The target was the antitoxin SocA-like Panacea domain-containing protein.

Target sequence: MYDVLTVADAILKIAKSKGVSLTPMQLMKLVYIAHGWSLGLRGIDLFRNRIEAWQYGPVMPDLYHATKQFGRNPIPLHMVGEGPPPVSMEDVDFLTDVFDKYGHLSGPQLSYLTHQSGTPWDTVYHPELRGVEIPDDLISSHYKDLLRGRRPMNVGA

Starting minibinder: GVEVNEDIKNLVREYLVEYGMPDLIEEAIEVLKEYDGMEPLEALAILSELIKKAVKAGDDDMAMIYRAVYFVIGQVHPKSYKKFRASQ

Modelled complex:
Amino acid sequence: MYDVLTVADAILKIAKSKGVSLTPMQLMKLVYIAHGWSLGLRGIDLFRNRIEAWQYGPVMPDLYHATKQFGRNPIPLHMVGEGPPPVSMEDVDFLTDVFDKYGHLSGPQLSYLTHQSGTPWDTVYHPELRGVEIPDDLISSHYKDLLRGRRPMNVGA
Amino acid sequence: GVEVNEDIKNLVREYLVEYGMPDLIEEAIEVLKEYDGMEPLEALAILSELIKKAVKAGDDDMAMIYRAVYFVIGQVHPKSYKKFRASQ
């Protein structure tokens, strides 16, 4: 189980190796989706950090605060460190598969997938409340349902 | 109905600033004004369809504008938001 910033750095390095820069919103949603598929496919918590239901979808506040300085702009590739992704080779392979399936979508497109009716975000989101946690159990159940009802990775998040 | 006053306009501004999109504020305020006096449930239904269309078209700016207006109306009218989501 990693820190969320370690997972984010791994995804940024995978993207950089393919010549792709990511916005904070893209990164946020890709990290969330990777955690969801890790729970659904492998039964593994990818990171330990809190996931909250914000108006714009699932957010890890620790990642939000680390990236908010970039606004809607891509995180510059020169700020992504050299060297291998700081995760196991098995997790590099897993995160690369997730990136290959979702990394072409914009931040708004990725956010829309997480807002659909019946998603974990939708289940807990209340407009009167702020920062409601999205429990791993809801996320795990949702991604297992996607796996059972659909062929993997190219449907809703 | 939806009452477009300075408080709801400020909520739209705060939403877009929080997500790093202050350049969209002026257009989002103009969109918000089009819902002045409308029943919140009706506004949410219309905006939900506009979001869907903008996302399908890859119009990221309009998707964000409609979402800002949609969620702020839902925040100010939480009973209508809950009723709309229950119908989905």

All structures and outcomes here were computed predictions, not laboratory measurements.

Trial 1 made the replacement Met64→Asn in the binder's fourth helix, where methionine packed against target Met25 and Pro108. The variant's predicted affinity fell sharply from that of its parent, the best design so far. No reliable bound structure emerged, perhaps because a short, polar side chain suited this hydrophobic patch poorly.

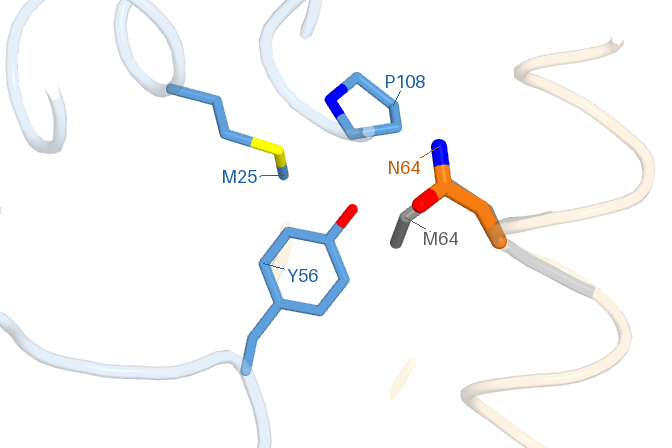
Met64→Asn overlaid on the parent's pose near Met25, Tyr56 and Pro108, with the old side chain gray, the new one orange and target residues blue. In every panel, a dashed line is a polar contact in that particular model; the text goes by what most predictions agree on, which may be fewer bonds.

Trial 2 combined Lys52→Val, at a third-helix position resting on target Tyr112, with Gln88→His, at a terminal residue that grazed target Ser117. The pair was predicted to weaken binding. Both new residues kept those contacts, but binder Arg67 lost its packing on Tyr112. That loss may have mattered, though neither replacement could be singled out.

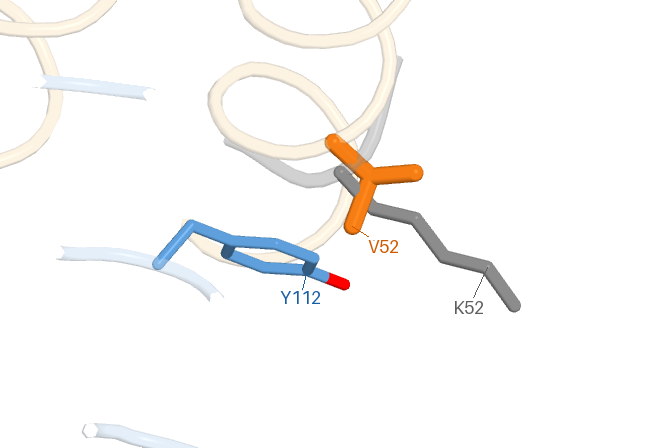
Lys52→Val beside target Tyr112.

Trial 3 tested Arg85→His in the fifth helix. The arginine hydrogen-bonded to the backbone of target His115 and formed a salt bridge with target Asp122. The prediction was a much worse binder, with no dependable placement on the target. Histidine, shorter and mostly uncharged, probably could not supply the same interactions.

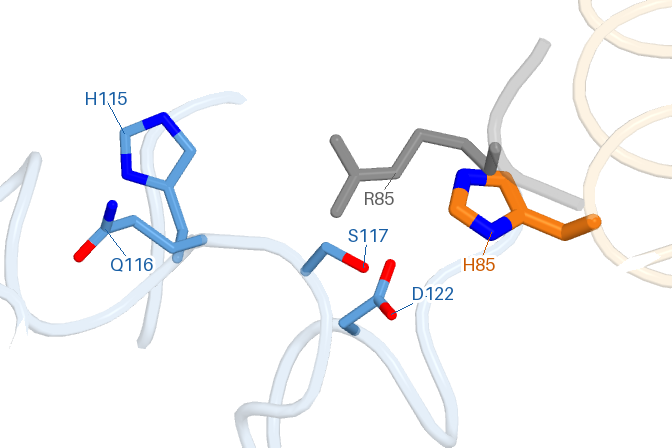
Arg85→His near target His115, Gln116, Ser117 and Asp122.

Trial 4 introduced Lys82→Leu in the same helix, where lysine formed a salt bridge with target Glu128. Computed affinity dropped steeply. Leucine lay against target His126 instead, while binder Glu18 lost its salt bridge to target Arg130 and binder Phe71 left target Tyr125. Removing the charge may have loosened this whole edge of the interface.

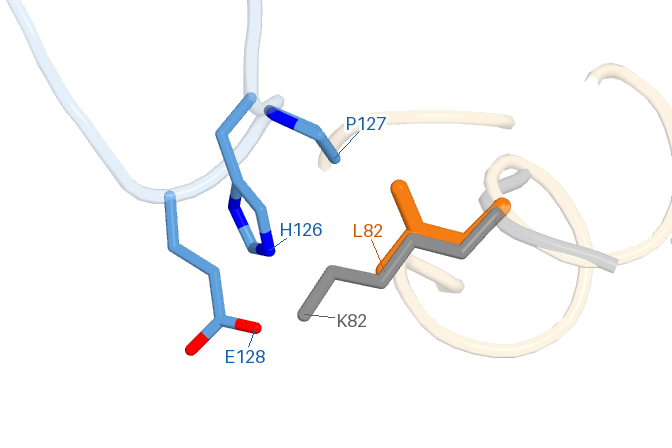
Lys82→Leu near target His126, Pro127 and Glu128.

Trial 5 made Asp23→Leu in the second helix, at an aspartate paired with target Arg72. The replacement was predicted to make binding far worse. The complex could not be modelled with confidence, plausibly because leucine offered nothing to balance the arginine's charge.

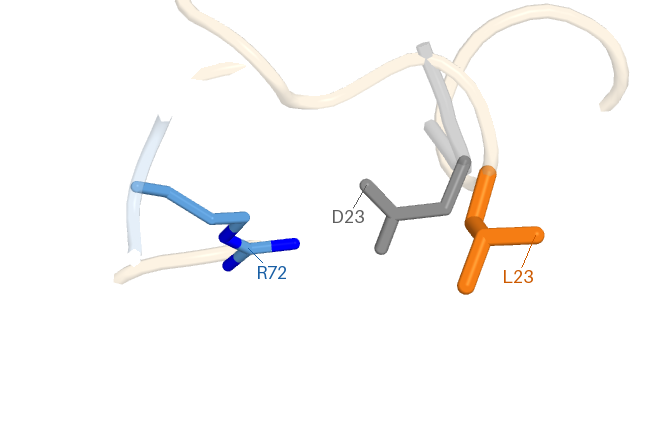
Asp23→Leu overlaid on the parent's pose beside target Arg72.

Trial 6 tested Asp61→Arg in the fourth helix, at another salt-bridge partner of target Arg72. The result was a much weaker predicted binder, again without a trustworthy structure. An attraction had presumably become a repulsion. The starting design remained the parent.

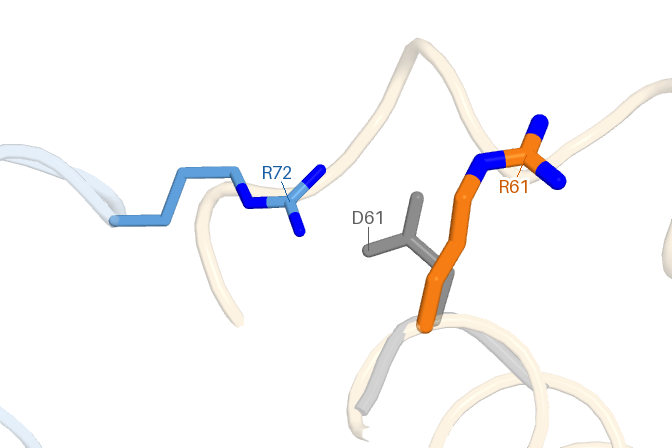
Asp61→Arg overlaid on the parent's pose beside target Arg72.

Trial 7 paired Lys52→Leu with Met64→Leu, at the residues packing on target Tyr112 and on target Met25 and Pro108, respectively. Predicted affinity increased, and the variant became the parent. Both leucines kept that packing, and Leu64 also met target Tyr56 through packing and a backbone hydrogen bond. Binder Leu24 reached target Arg72, binder Tyr19 took over from Gln75 in hydrogen-bonding to target Gln55, and binder Arg67 left Tyr112. A snugger hydrophobic fit was a plausible cause, but the credit could not be divided between the replacements.

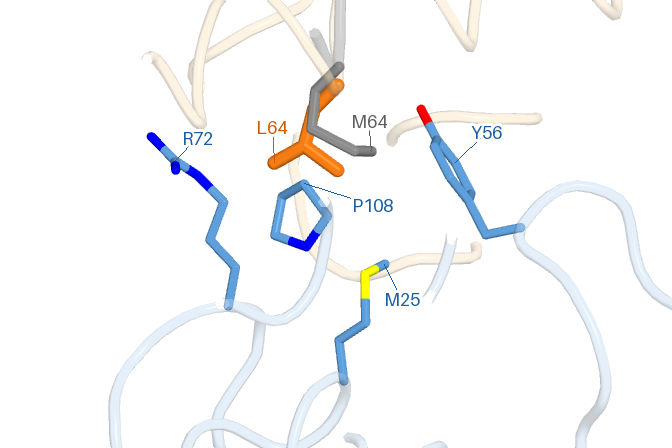
Met64→Leu among target Met25, Tyr56, Arg72 and Pro108.

Trial 8 introduced Glu18→Arg in the first helix. The glutamate had a backbone hydrogen bond to target Tyr64 and a salt bridge to target Arg130. The replacement made modelled binding worse. The backbone bond survived, but the new positive charge sat close to Arg130, and repulsion probably contributed. Binder Tyr19 also lost its bond to target Gln55, although binder Arg67 gained one to target Ser111.

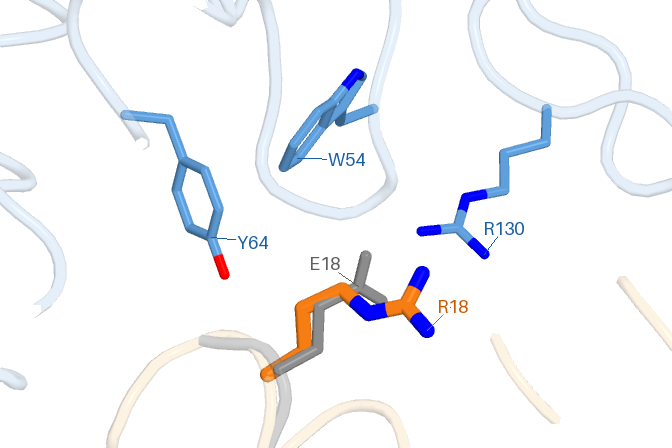
Glu18→Arg near target Trp54, Tyr64 and Arg130.

Trial 9 made Arg67→Phe in the fourth helix, where arginine lay against target Tyr56 and His115 and hydrogen-bonded to the latter. This gave a better predicted binder and a new parent. Phenylalanine gave up the hydrogen bond but kept the packing and extended it to target Pro108 and Tyr112. A site lined with rings apparently suited an aromatic side chain better than a flexible, charged one. Elsewhere, binder Gly20 regained a backbone bond to target Arg72, and the bond to target Gln55 passed from binder Tyr19 back to Gln75.

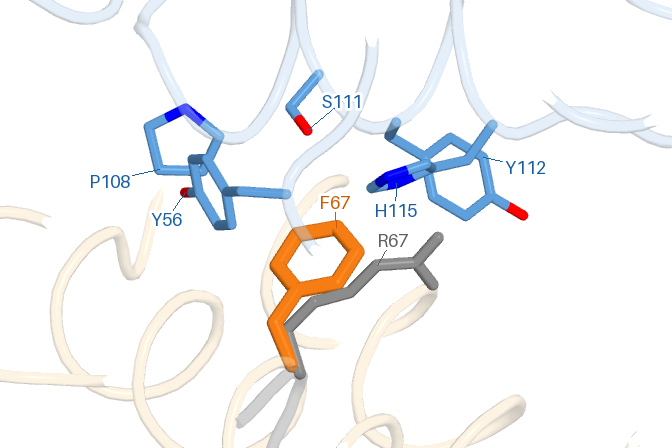
Arg67→Phe among target Tyr56, Pro108, Ser111, Tyr112 and His115.

Trial 10 combined Gly20→Asn and Phe71→Trp. The loop glycine shared a backbone hydrogen bond with target Arg72, and the fourth-helix phenylalanine packed on target Gln55, His115, Trp121 and Tyr125. Computed affinity decreased. Asn20 instead bonded to the backbone of target Lys68 and Gln69 and touched target Gly71. Trp71 lost His115 and Trp121, and binder Gln75 lost its bond to Gln55. The larger ring may have fitted poorly, though losing a flexible glycine could also have hurt.

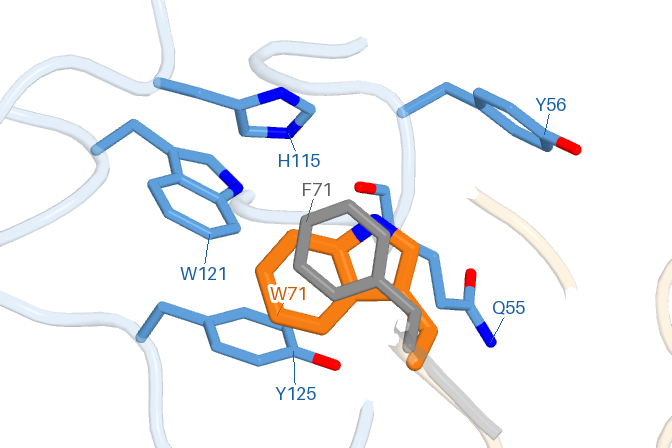
Phe71→Trp among target Gln55, Tyr56, His115, Trp121 and Tyr125.

Trial 11 paired Tyr15→Phe, at a first-helix residue packed on target Gln55 and Tyr56, with Ala63→Arg, at a fourth-helix residue that only brushed target Pro108. Together they were predicted to make binding far worse, and no convincing complex was obtained. The arginine may have been too bulky or the tyrosine hydroxyl may have mattered, but no contacts were available to decide.

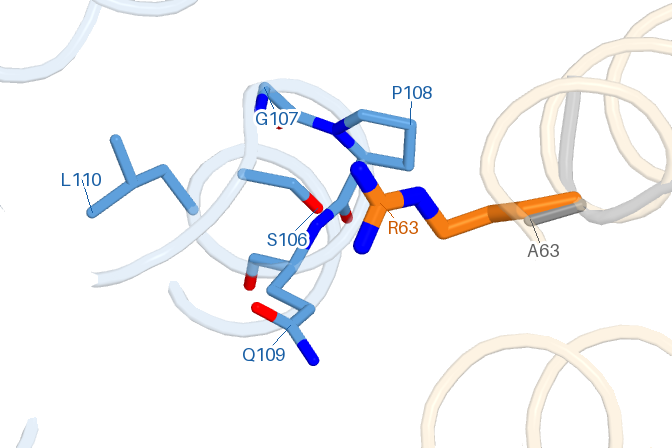
Ala63→Arg overlaid on the parent's pose near target Ser106, Pro108 and Gln109.

Trial 12 tested Glu18→Lys with Phe71→Trp. In this parent, Glu18 showed only its backbone bond to target Tyr64, while Phe71 packed as before. The outcome was a worse predicted binder. Lys18 kept the bond and touched target Trp54. Trp71 gained a hydrogen bond to target Tyr125 but again lost target His115 and Trp121. Each replacement echoed an earlier setback, so either the positive charge or the bulky ring could have been responsible.

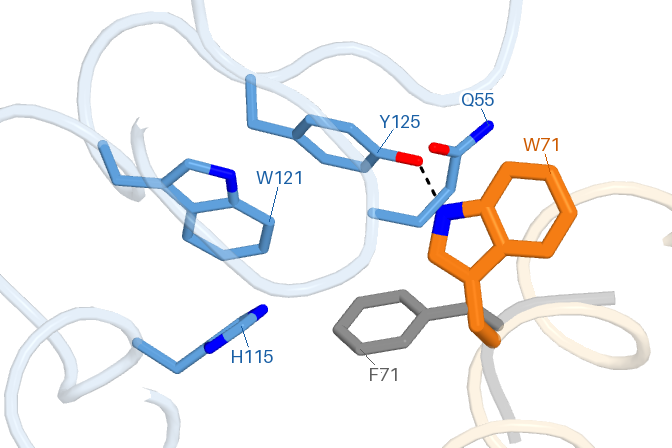
Phe71→Trp near target Gln55, His115, Trp121 and Tyr125.

Trial 13 combined Phe71→Leu, at the same site, with Tyr81→Trp, at a fifth-helix residue resting on target Tyr125 and Pro127. Predicted affinity rose, and both were carried forward. Leu71 kept only target Gln55 and His115, while Trp81 covered target Trp121 as well as Tyr125 and Pro127. Binder Ala68 gained a backbone bond to target Tyr56, and binder Gln75 moved onto Pro127 as Tyr19 resumed bonding to Gln55. The smaller residue may have made room for the larger, although neither was tested alone.

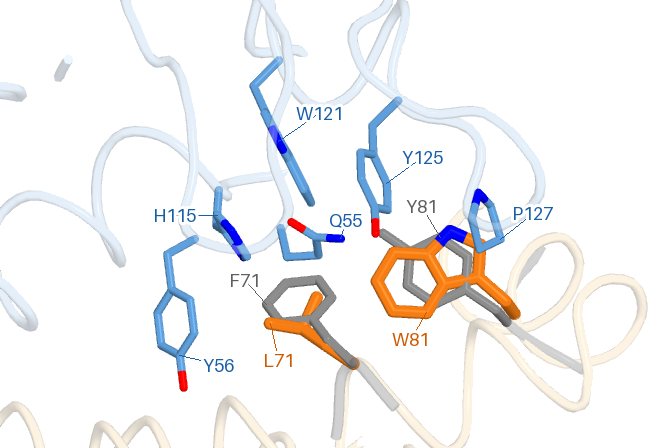
Phe71→Leu and Tyr81→Trp among target Gln55, Tyr56, His115, Trp121, Tyr125 and Pro127.

Trial 14 made Leu64→Pro and Arg85→Gln. The leucine contacted target Met25, Tyr56 and Pro108, and the arginine held target Asp122 and the His115 backbone. The pair made modelled binding far worse. Pro64 retained only Pro108, and Gln85 merely skimmed target Ser117 and Asp122. Binder Ala68 and Leu71 lost their contacts with Tyr56 and His115, respectively. Proline probably distorted the helix and glutamine could not form the salt bridge, so either might have outweighed the contacts gained elsewhere.

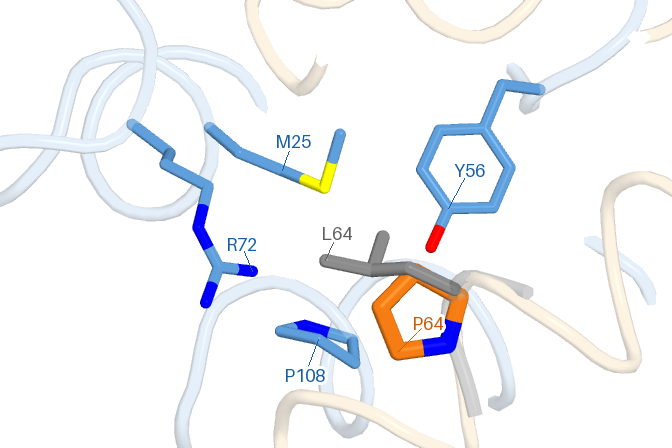
Leu64→Pro near target Met25, Tyr56, Arg72 and Pro108.

Trial 15 paired Tyr15→Ser, at the residue packed on target Gln55, with Asp60→Trp, at a fourth-helix residue that hydrogen-bonded to target Ser106 and touched target Pro108. The prediction was a far worse binder. Ser15 traded packing for a hydrogen bond to Gln55, and Trp60 lay on Ser106, Pro108 and target Gln109 without the aspartate's bond. Binder Tyr19, Val55 and Leu71 also lost contacts, suggesting that one or both size changes disturbed the wider fit.

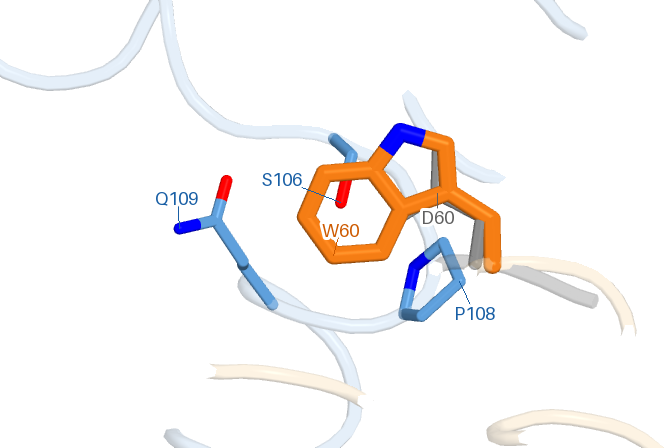
Asp60→Trp near target Ser106, Pro108 and Gln109.

The best design was the trial 13 variant, carrying Lys52→Leu, Met64→Leu, Arg67→Phe, Phe71→Leu and Tyr81→Trp. It was predicted to bind far better than the starting design, with a confidently modelled interface.

Final sequence: GVEVNEDIKNLVREYLVEYGMPDLIEEAIEVLKEYDGMEPLEALAILSELILKAVKAGDDDMALIYFAVYLVIGQVHPKSWKKFRASQ

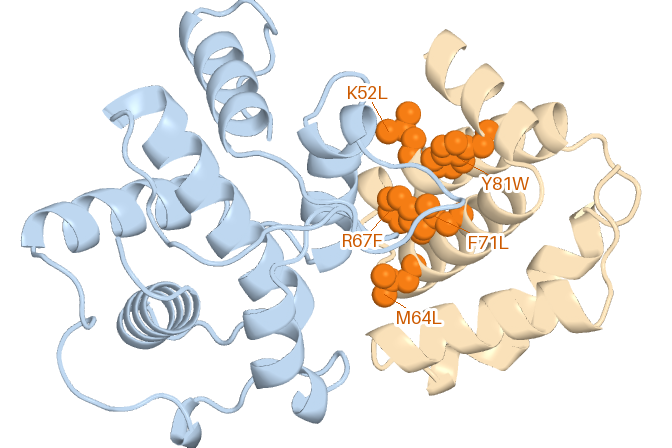
The final complex, with the target pale blue, the binder pale orange and side chains that differ from the start as orange spheres.

Overall, the predictions favored a hydrophobic center: binder Leu64 against target Met25, Tyr56 and Pro108, an aromatic ring at binder position 67 among target Tyr56, Tyr112 and His115, and binder Ile51, Leu52 and Val55 over Tyr112. They also favored binder Leu71 and Trp81 as a pair, with the large ring on target Trp121, Tyr125 and Pro127. Binder Tyr15 and Tyr19 stayed against target Gln55, and binder Asp60 bonded to target Ser106.

Around that center, they favored complementary charges: binder Asp23 and Asp61 for target Arg72, binder Glu18 for target Arg130, and binder Arg85 for target Asp122. Binder Lys82 also appeared worth keeping, although its salt bridge was absent from the final model.

The predictions argued against removing or reversing these charges and against asparagine at binder position 64. Proline at 64, tryptophan at 71, bulky residues at 60 or 63 and loss of Tyr15 were also disfavored, though less certainly, since each was tried only alongside another replacement.